Engineer: The target is an HNH nuclease domain-containing protein, possibly just one domain of it: MDAALTRLVWQRAKGCCEYCQTPQAADEIAFQIDHVMARKHGGPTTVDNLCLSCFHCNSSKGSDIATLAPRTRRLVPLFNPRRQEWPRHFRWEGAYQVGRTQIGDATIVLLKINDPFRVDLRETLIEEGVFPPV

The starting binder is a nanobody: EVQLLESGGGEVQPGGSLRLSCAASGFTFSSYWMSWYRQAPGKQREWVSVIYRSGSTRYAESVKGRFTISRDNAKNTLYLQMSSLRAEDTAVYYCARKDFIGEVFGITSWGQGTLVTVKP

Here is the predicted structure of the unmutated complex.
Amino acid sequence: MDAALTRLVWQRAKGCCEYCQTPQAADEIAFQIDHVMARKHGGPTTVDNLCLSCFHCNSSKGSDIATLAPRTRRLVPLFNPRRQEWPRHFRWEGAYQVGRTQIGDATIVLLKINDPFRVDLRETLIEEGVFPPV
Amino acid sequence: EVQLLESGGGEVQPGGSLRLSCAASGFTFSSYWMSWYRQAPGKQREWVSVIYRSGSTRYAESVKGRFTISRDNAKNTLYLQMSSLRAEDTAVYYCARKDFIGEVFGITSWGQGTLVTVKP
């Protein structure tokens, strides 16, 4: 993937994970450019299928594009940062990411966004005055 | 101009201790997160530890319980106390200032590094 595309994806994301909004500056592991629809599923390497993700969201998502909603157990797609607006599906309640939709809820659970160590980090970032990103 | 100058590296036996220092100038030291990184021969630079403005700290799993990061804001100095050193700790250690400006993330300034060699 060329340098111009890499720079565009990073700049578009403002250096933050497009799932959990954690900034790269706060993470010790380099963020990755991820295919929203994985190459395994025929996902293209283009600006409209790429996102910036932290190590934890990327690892937990893998090649998944859908999962079961926590309450209804219905199959729903994961949040797609290229086609959906983050605030429509999520909000912050302190250091906790809270879903507004079944897609939001399912994404939080699958990507383990509210695991204790991630919440602990966000609590520190809030104390530092740098989270959530504006 | 931002300057970060590491010192305190040297040769040490396994199980030994060293204290690294980083003298900072050219910026308001107390306003920034400060970090240590290291680069072993033939390997990529890896994160070691961070200290935040509040004094909270975090460590890489490989150094937890053996290394302690601290800062003296009055002296504009960052420290890394290393104990129970192992051969795998052999590396060039770098002091880094981390930015937390909204649109700009990541590392903005590096020191020149100080070599730590742990002899087998």
């Amino acid at each position: 993937m060329d340098a111009a595309l890499t720079r565009l994806v990073w700049q578009r994301a403002k250096g933050c994970c497009e799932y959990c909004q954690t900034p790269q500056a706060a993470d010790e592991i380099a963020f990755q450019i991820d295919h929203v629809m994985a190459r395994k599923h025929g996902g293209p390497t283009t600006v409209d299928n790429l996102c910036l993700s932290c190590f934890h969201c990327n690892s937990s998502k893998g090649s998944d594009i859908a999962t079961l909603a926590p309450r209804t157990r219905r199959l729903v797609p994961l949040f797609n940062p290229r086609r959906q607006e983050w605030p429509r599906h999520f909000r912050w309640e302190g250091a906790y990411q809270v879903g507004r939709t079944q897609i939001g809820d399912a994404t939080i659970v699958l990507l383990k966004i509210n695991d204790p160590f991630r919440v602990d980090l966000r609590e520190t970032l809030i104390e530092e005055g740098v989270f959530p990103p504006v | 101009e931002v300057q970060l100058l590491e010192s305190g590296g040297g040769e040490v036996q396994p199980g030994g201790s060293l204290r690294l220092s980083c003298a900072a100038s050219g910026f308001t030291f107390s306003s920034y997160w400060m970090s240590w990184y290291r680069q072993a021969p033939g390997k990529q630079r890896e994160w070691v530890s961070v200290i935040y403005r509040s004094g909270s700290t975090r460590y890489a799993e490989s150094v937890k319980g053996r290394f302690t990061i601290s800062r003296d804001n009055a002296k504009n100095t960052l420290y890394l106390q290393m104990s129970s050193l192992r051969a795998e700790d052999t590396a060039v250690y770098y002091c880094a200032r981390k930015d937390f400006i909204g649109e700009v993330f990541g590392i903005t300034s590096w020191g020149q590094g100080t070599l730590v060699t742990v002899k087998p």

Where do they meet?

Analyst: The site includes target residues from Trp10 to Glu28 and from Leu121 to Val130, in both helices and loops. Numbering runs sequentially along each chain, and residues are the binder's unless I call them the target's. All structures and binding effects here are computed, not measured.

Engineer: The starting design is our template, the best design so far. Is Trp33 to Lys, in CDR1, likely to strengthen binding?

Analyst: No, it probably weakens it. Trp33 lies against target Ala26, Leu125, Glu128 and Val130 and hydrogen-bonds to that glutamate. With lysine, no reliable binding arrangement emerges. A positive charge apparently cannot replace a broad ring on this largely nonpolar patch.

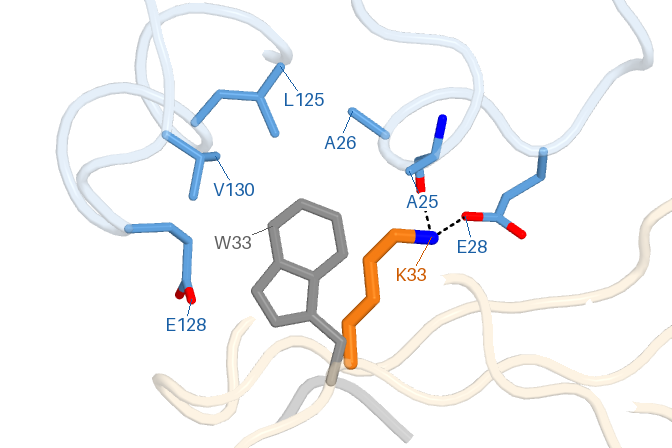
Trp33 to Lys, with the old side chain gray, the new one orange, and target residues including Leu125 and Glu128 blue. Dashes in these pictures mark polar contacts in a single prediction; some don't hold up in repeat predictions, and the text doesn't count them.

Engineer: Would one expect Arg58 to Trp, in CDR2, to bind less well than the template?

Analyst: Yes, it is expected to bind less well. Arg58 forms a salt bridge with target Glu28 and rests against target Leu121, whereas the variant cannot be placed with confidence. A rigid, neutral ring may be a poor substitute for a flexible, charged chain.

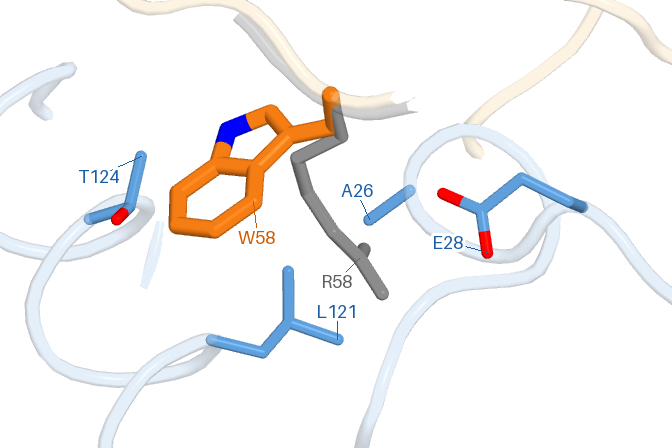
Arg58 to Trp, overlaid on the template's pose near target Glu28 and Leu121.

Engineer: Is Asp99 to Lys with Phe105 to Ile, both in CDR3, better, worse or the same?

Analyst: Worse, by prediction. Asp99 grazes target Ala25, and Phe105 lies against target Lys14 and Gly15. The variant's position is uncertain, and this round cannot separate the charge reversal from the loss of the ring.

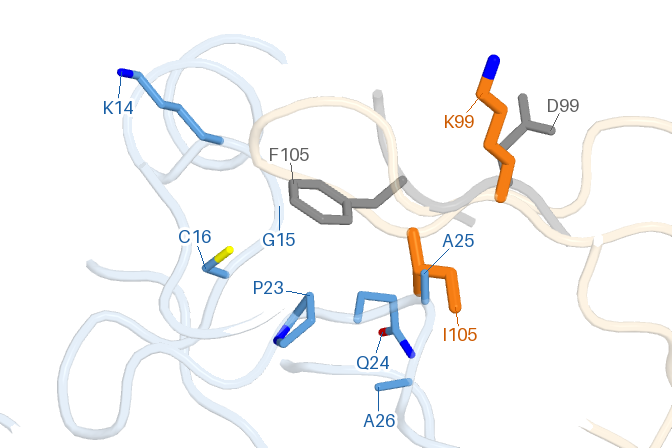
Asp99 to Lys and Phe105 to Ile, overlaid on the template's pose near target Lys14, Gly15 and Ala25.

Engineer: Is Gly102 to Thr, also in CDR3, likely to help?

Analyst: No, it is probably neutral, so the template stays. Glycine has no steady contact, and threonine only brushes target Lys14, while Lys98 loses its packing against target Ala25. The added side chain seems to find little to hold.

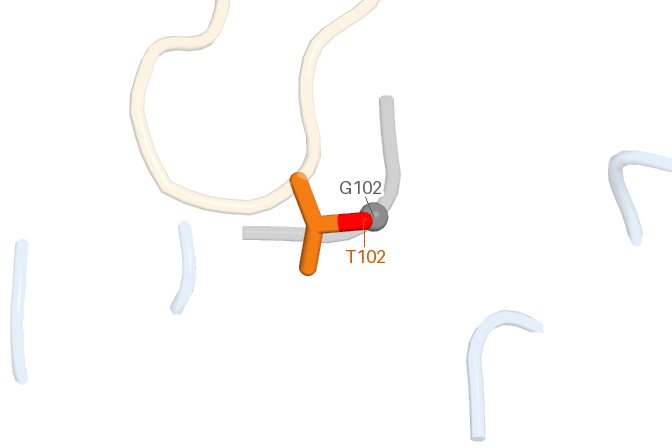
Gly102 to Thr, with no target residue near enough to draw.

Engineer: Would Arg58 to Gly be expected to bind less well?

Analyst: Yes, its predicted binding is weaker. Glycine removes the side chain that reaches target Glu28 and Leu121, and no dependable pose remains. Excess bulk alone therefore seems unlikely to explain this position's sensitivity.

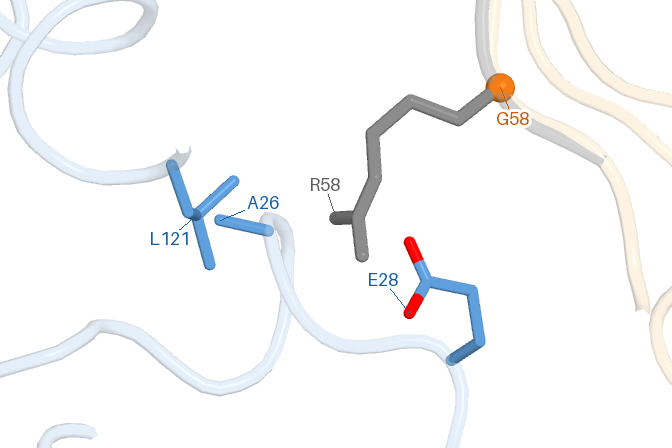
Arg58 to Gly, overlaid on the template's pose near target Glu28 and Leu121.

Engineer: How does Trp33 to Tyr compare with the template?

Analyst: It is predicted to bind worse. Tyrosine is aromatic and can donate a hydrogen bond, yet the variant has no convincing placement. Taken with lysine, this suggests that tryptophan's larger double ring is needed to span target Ala26, Leu125 and Val130 while bonding to target Glu128.

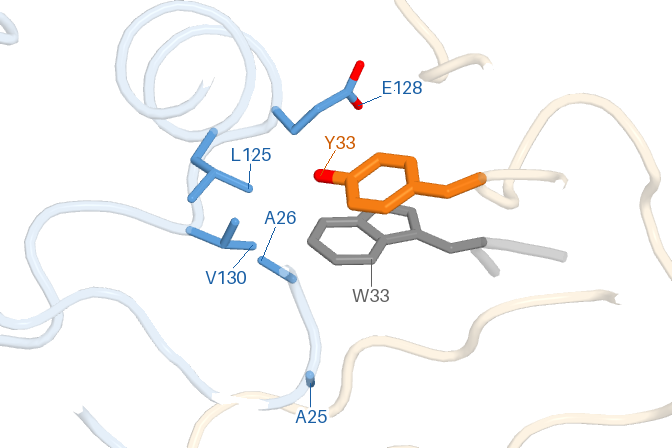
Trp33 to Tyr beside target Ala26, Leu125, Glu128 and Val130.

Engineer: Is Tyr52 to Val with Arg53 to Ala, in CDR2, likely to strengthen binding?

Analyst: No, it probably weakens it. Tyr52 sits against target Thr124 and Glu128, and Arg53 holds that glutamate through a salt bridge and hydrogen bonds. The smaller side chains plausibly lose much of that grip, but the pose is unresolved and neither substitution can be blamed alone.

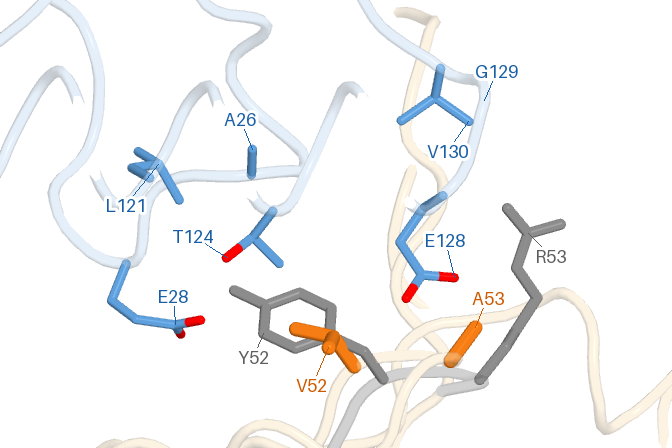
Tyr52 to Val and Arg53 to Ala near target Thr124 and Glu128.

Engineer: Would Arg58 to Leu with Gly106 to Ala, in CDR3, be expected to bind less well?

Analyst: Yes, that is the prediction. Leucine could suit target Leu121 but cannot reproduce arginine's salt bridge, while Gly106 has only a glancing contact with target Ala25. Without a trustworthy pose, each substitution's share is unclear.

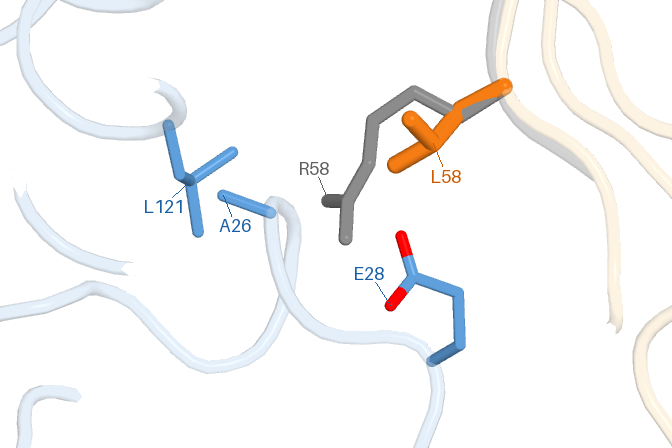
Arg58 to Leu, overlaid on the template's pose near target Glu28 and Leu121.

Engineer: Is Phe105 to Pro with Gly106 to Tyr better, worse or the same?

Analyst: About the same in the predictions, so neither is kept. Proline gives up phenylalanine's contacts with target Lys14 and Gly15. However, Tyr106 settles against target Gln24 and Ala25, and Val104 meets target Trp10. The gains may offset the losses.

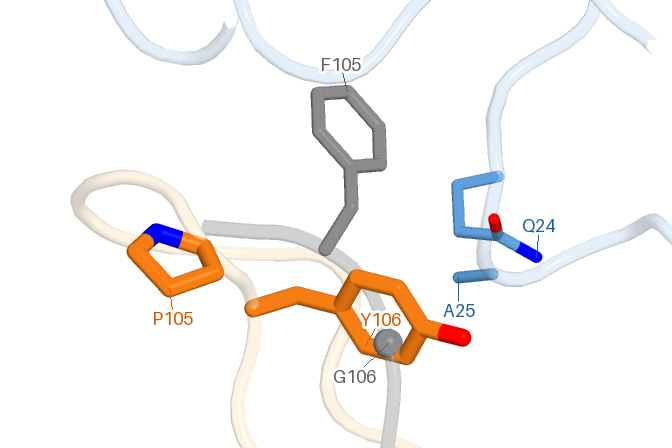
Phe105 to Pro and Gly106 to Tyr near target Gln24 and Ala25, with the old binder overlaid on the new pose.

Engineer: Is Ser54 to Arg, in CDR2, likely to strengthen binding?

Analyst: Yes, likely, and this variant becomes the template. Serine's side-chain hydrogen bond to target Glu128 goes, but the backbone bond stays and arginine reaches target Glu127. A long, positive side chain plausibly suits this acidic stretch, even though Lys98 stops packing against target Ala25.

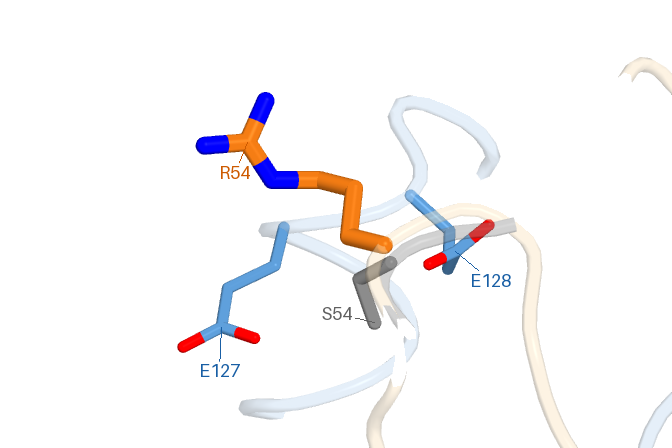
Ser54 to Arg beside target Glu127 and Glu128.

Engineer: Would Val104 to Gly with Phe105 to Tyr be expected to bind less well than this template?

Analyst: No, it is predicted to bind better, and both substitutions join the template. Phe105 by now rests against target Trp10, as does its replacement. Position 104 trades faint contacts with target Gln11, Lys14 and Gly15 for one with target Gln24, and Lys98 regains its packing. Glycine may let the loop settle, but these contacts do not establish which substitution helps.

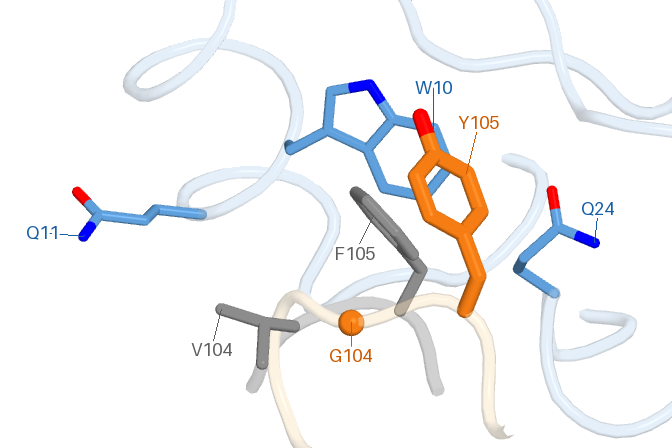
Val104 to Gly and Phe105 to Tyr near target Trp10, Gln11 and Gln24.

Engineer: Is Gly104 to Leu better, worse or the same?

Analyst: Predicted binding is worse. Glycine skims target Gln24, whereas leucine finds no lasting partner. That small difference explains little, though the loop may need glycine's backbone freedom more than a nonpolar side chain.

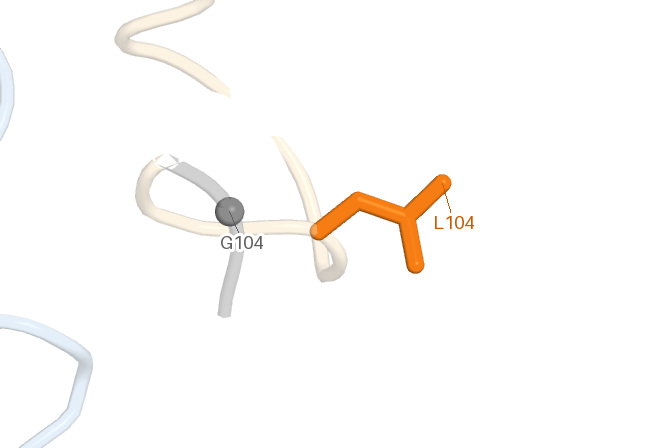
Gly104 to Leu, with no target residue near enough to draw.

Engineer: Is Arg58 to Ser likely to improve on this template?

Analyst: No, it probably weakens binding greatly. Here Arg58 leans on target Leu121 without the earlier salt bridge, so its value may go beyond that charge pair. Serine is presumably too short to keep the contact, and the variant has no reliable pose.

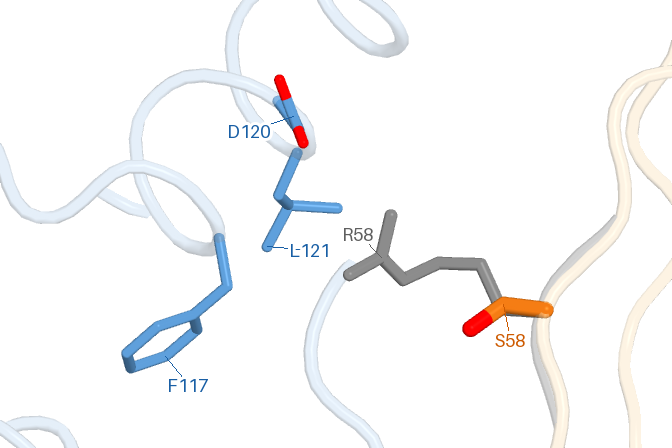
Arg58 to Ser, overlaid on the template's pose near target Phe117, Asp120 and Leu121.

Engineer: Would one expect Asp99 to Leu to bind less well?

Analyst: No, comparable binding is expected, and aspartate stays. Either residue only grazes target Ala25, although Lys98 loses its packing there. The negative charge at position 99 appears to matter little.

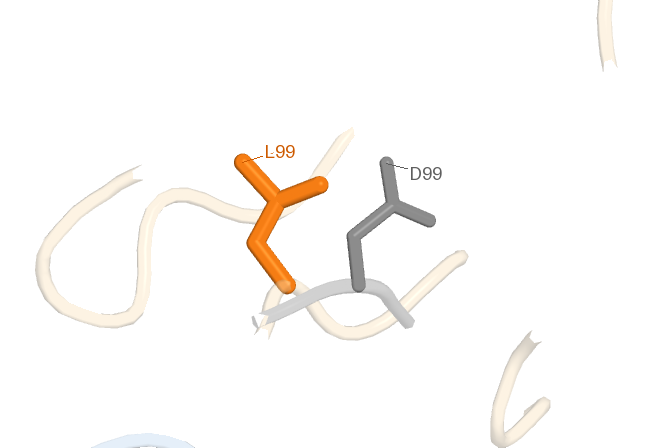
Asp99 to Leu, with no target residue near enough to draw.

Engineer: Where does Arg58 to Val stand against the template?

Analyst: Far worse, by prediction, with no clear placement on the target. Valine is nonpolar like target Leu121, but short and branched. Every replacement here fits a need for arginine's combination of reach, flexibility and charge.

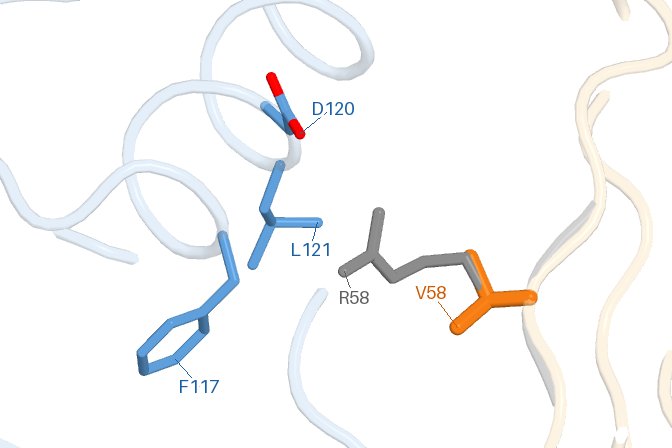
Arg58 to Val, overlaid on the template's pose near target Phe117, Asp120 and Leu121.

Engineer: Is Gly106 to Val likely to strengthen binding?

Analyst: Yes, likely, and it enters the template. Valine fits against target Ala25, which glycine hardly reaches. Glu103 now meets target Lys14, Gly104 makes a backbone-to-backbone hydrogen bond with target Ala25, and Tyr105 bonds to the backbone of target Trp10. Lys98 loses its packing, but the new nonpolar contact seems to seat the loop better.

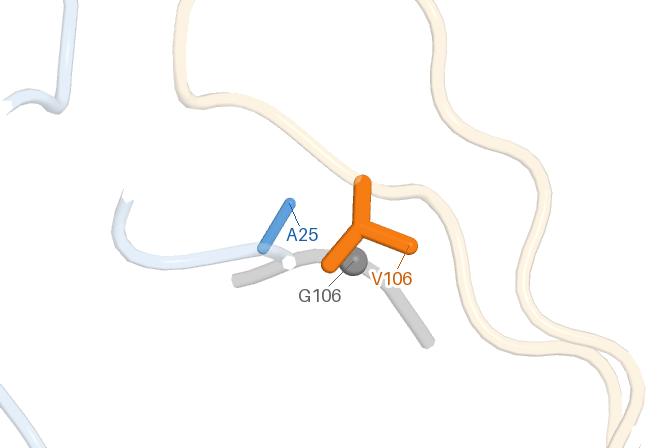
Gly106 to Val beside target Ala25.

Engineer: Is Tyr105 to Gly expected to bind less well than the template?

Analyst: Yes, it is predicted to bind much less well. Tyr105 lies across target Trp10, Lys14 and Gly15 and hydrogen-bonds to the backbones of target Trp10 and Gly15. Glycine merely brushes target Ala25, so the loop probably loses an anchor.

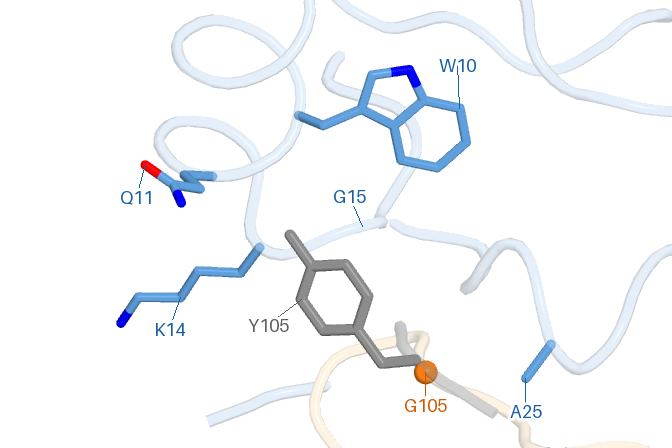
Tyr105 to Gly near target Trp10, Lys14, Gly15 and Ala25.

Engineer: Is Glu103 to Ser, in CDR3, better, worse or the same?

Analyst: Far worse in the predictions. Glu103 rests against target Lys14, and with serine the pose becomes uncertain. Lost reach and charge attraction may contribute, though that contact alone hardly explains so large an effect.

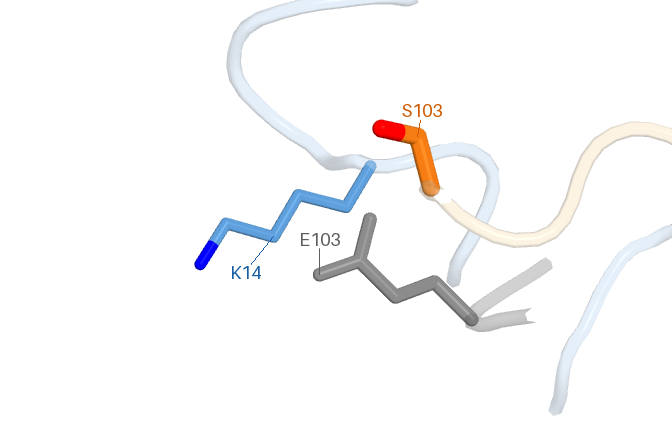
Glu103 to Ser, overlaid on the template's pose near target Lys14.

Engineer: Which design ranks highest overall?

Analyst: The one carrying Ser54 to Arg, Val104 to Gly, Phe105 to Tyr and Gly106 to Val: EVQLLESGGGEVQPGGSLRLSCAASGFTFSSYWMSWYRQAPGKQREWVSVIYRRGSTRYAESVKGRFTISRDNAKNTLYLQMSSLRAEDTAVYYCARKDFIGEGYVITSWGQGTLVTVKP

It is predicted to bind far better than the start, with moderate confidence in the modelled interface.

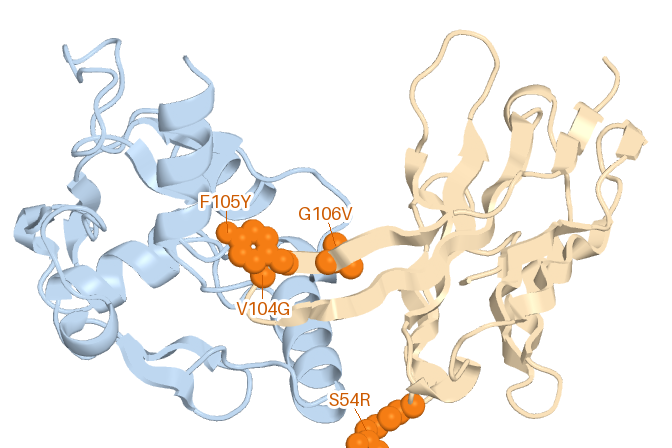
The final complex, with the target pale blue, the binder pale orange and side chains that differ from the start as orange spheres.

Engineer: What does this target want from a binder?

Analyst: The predictions favor surrounding target Glu128 with aromatic and positive side chains. That means tryptophan at 33 over the neighboring nonpolar patch, Tyr52 and Arg53, whose importance is known only as a pair, and arginine at 54 reaching target Glu127. They also favor arginine at 58, against target Leu121, over every alternative tried.

In CDR3, they favor glutamate at 103 beside target Lys14, glycine at 104 for backbone hydrogen bonds, tyrosine at 105 across target Trp10, Lys14 and Gly15, and valine at 106 against target Ala25. Positions 99 and 102 look more forgiving. They argue against replacing Trp33 or Arg58, shrinking 52 and 53 together, shortening Glu103, putting a bulky leucine at 104, or stripping the ring from 105 without compensating contacts.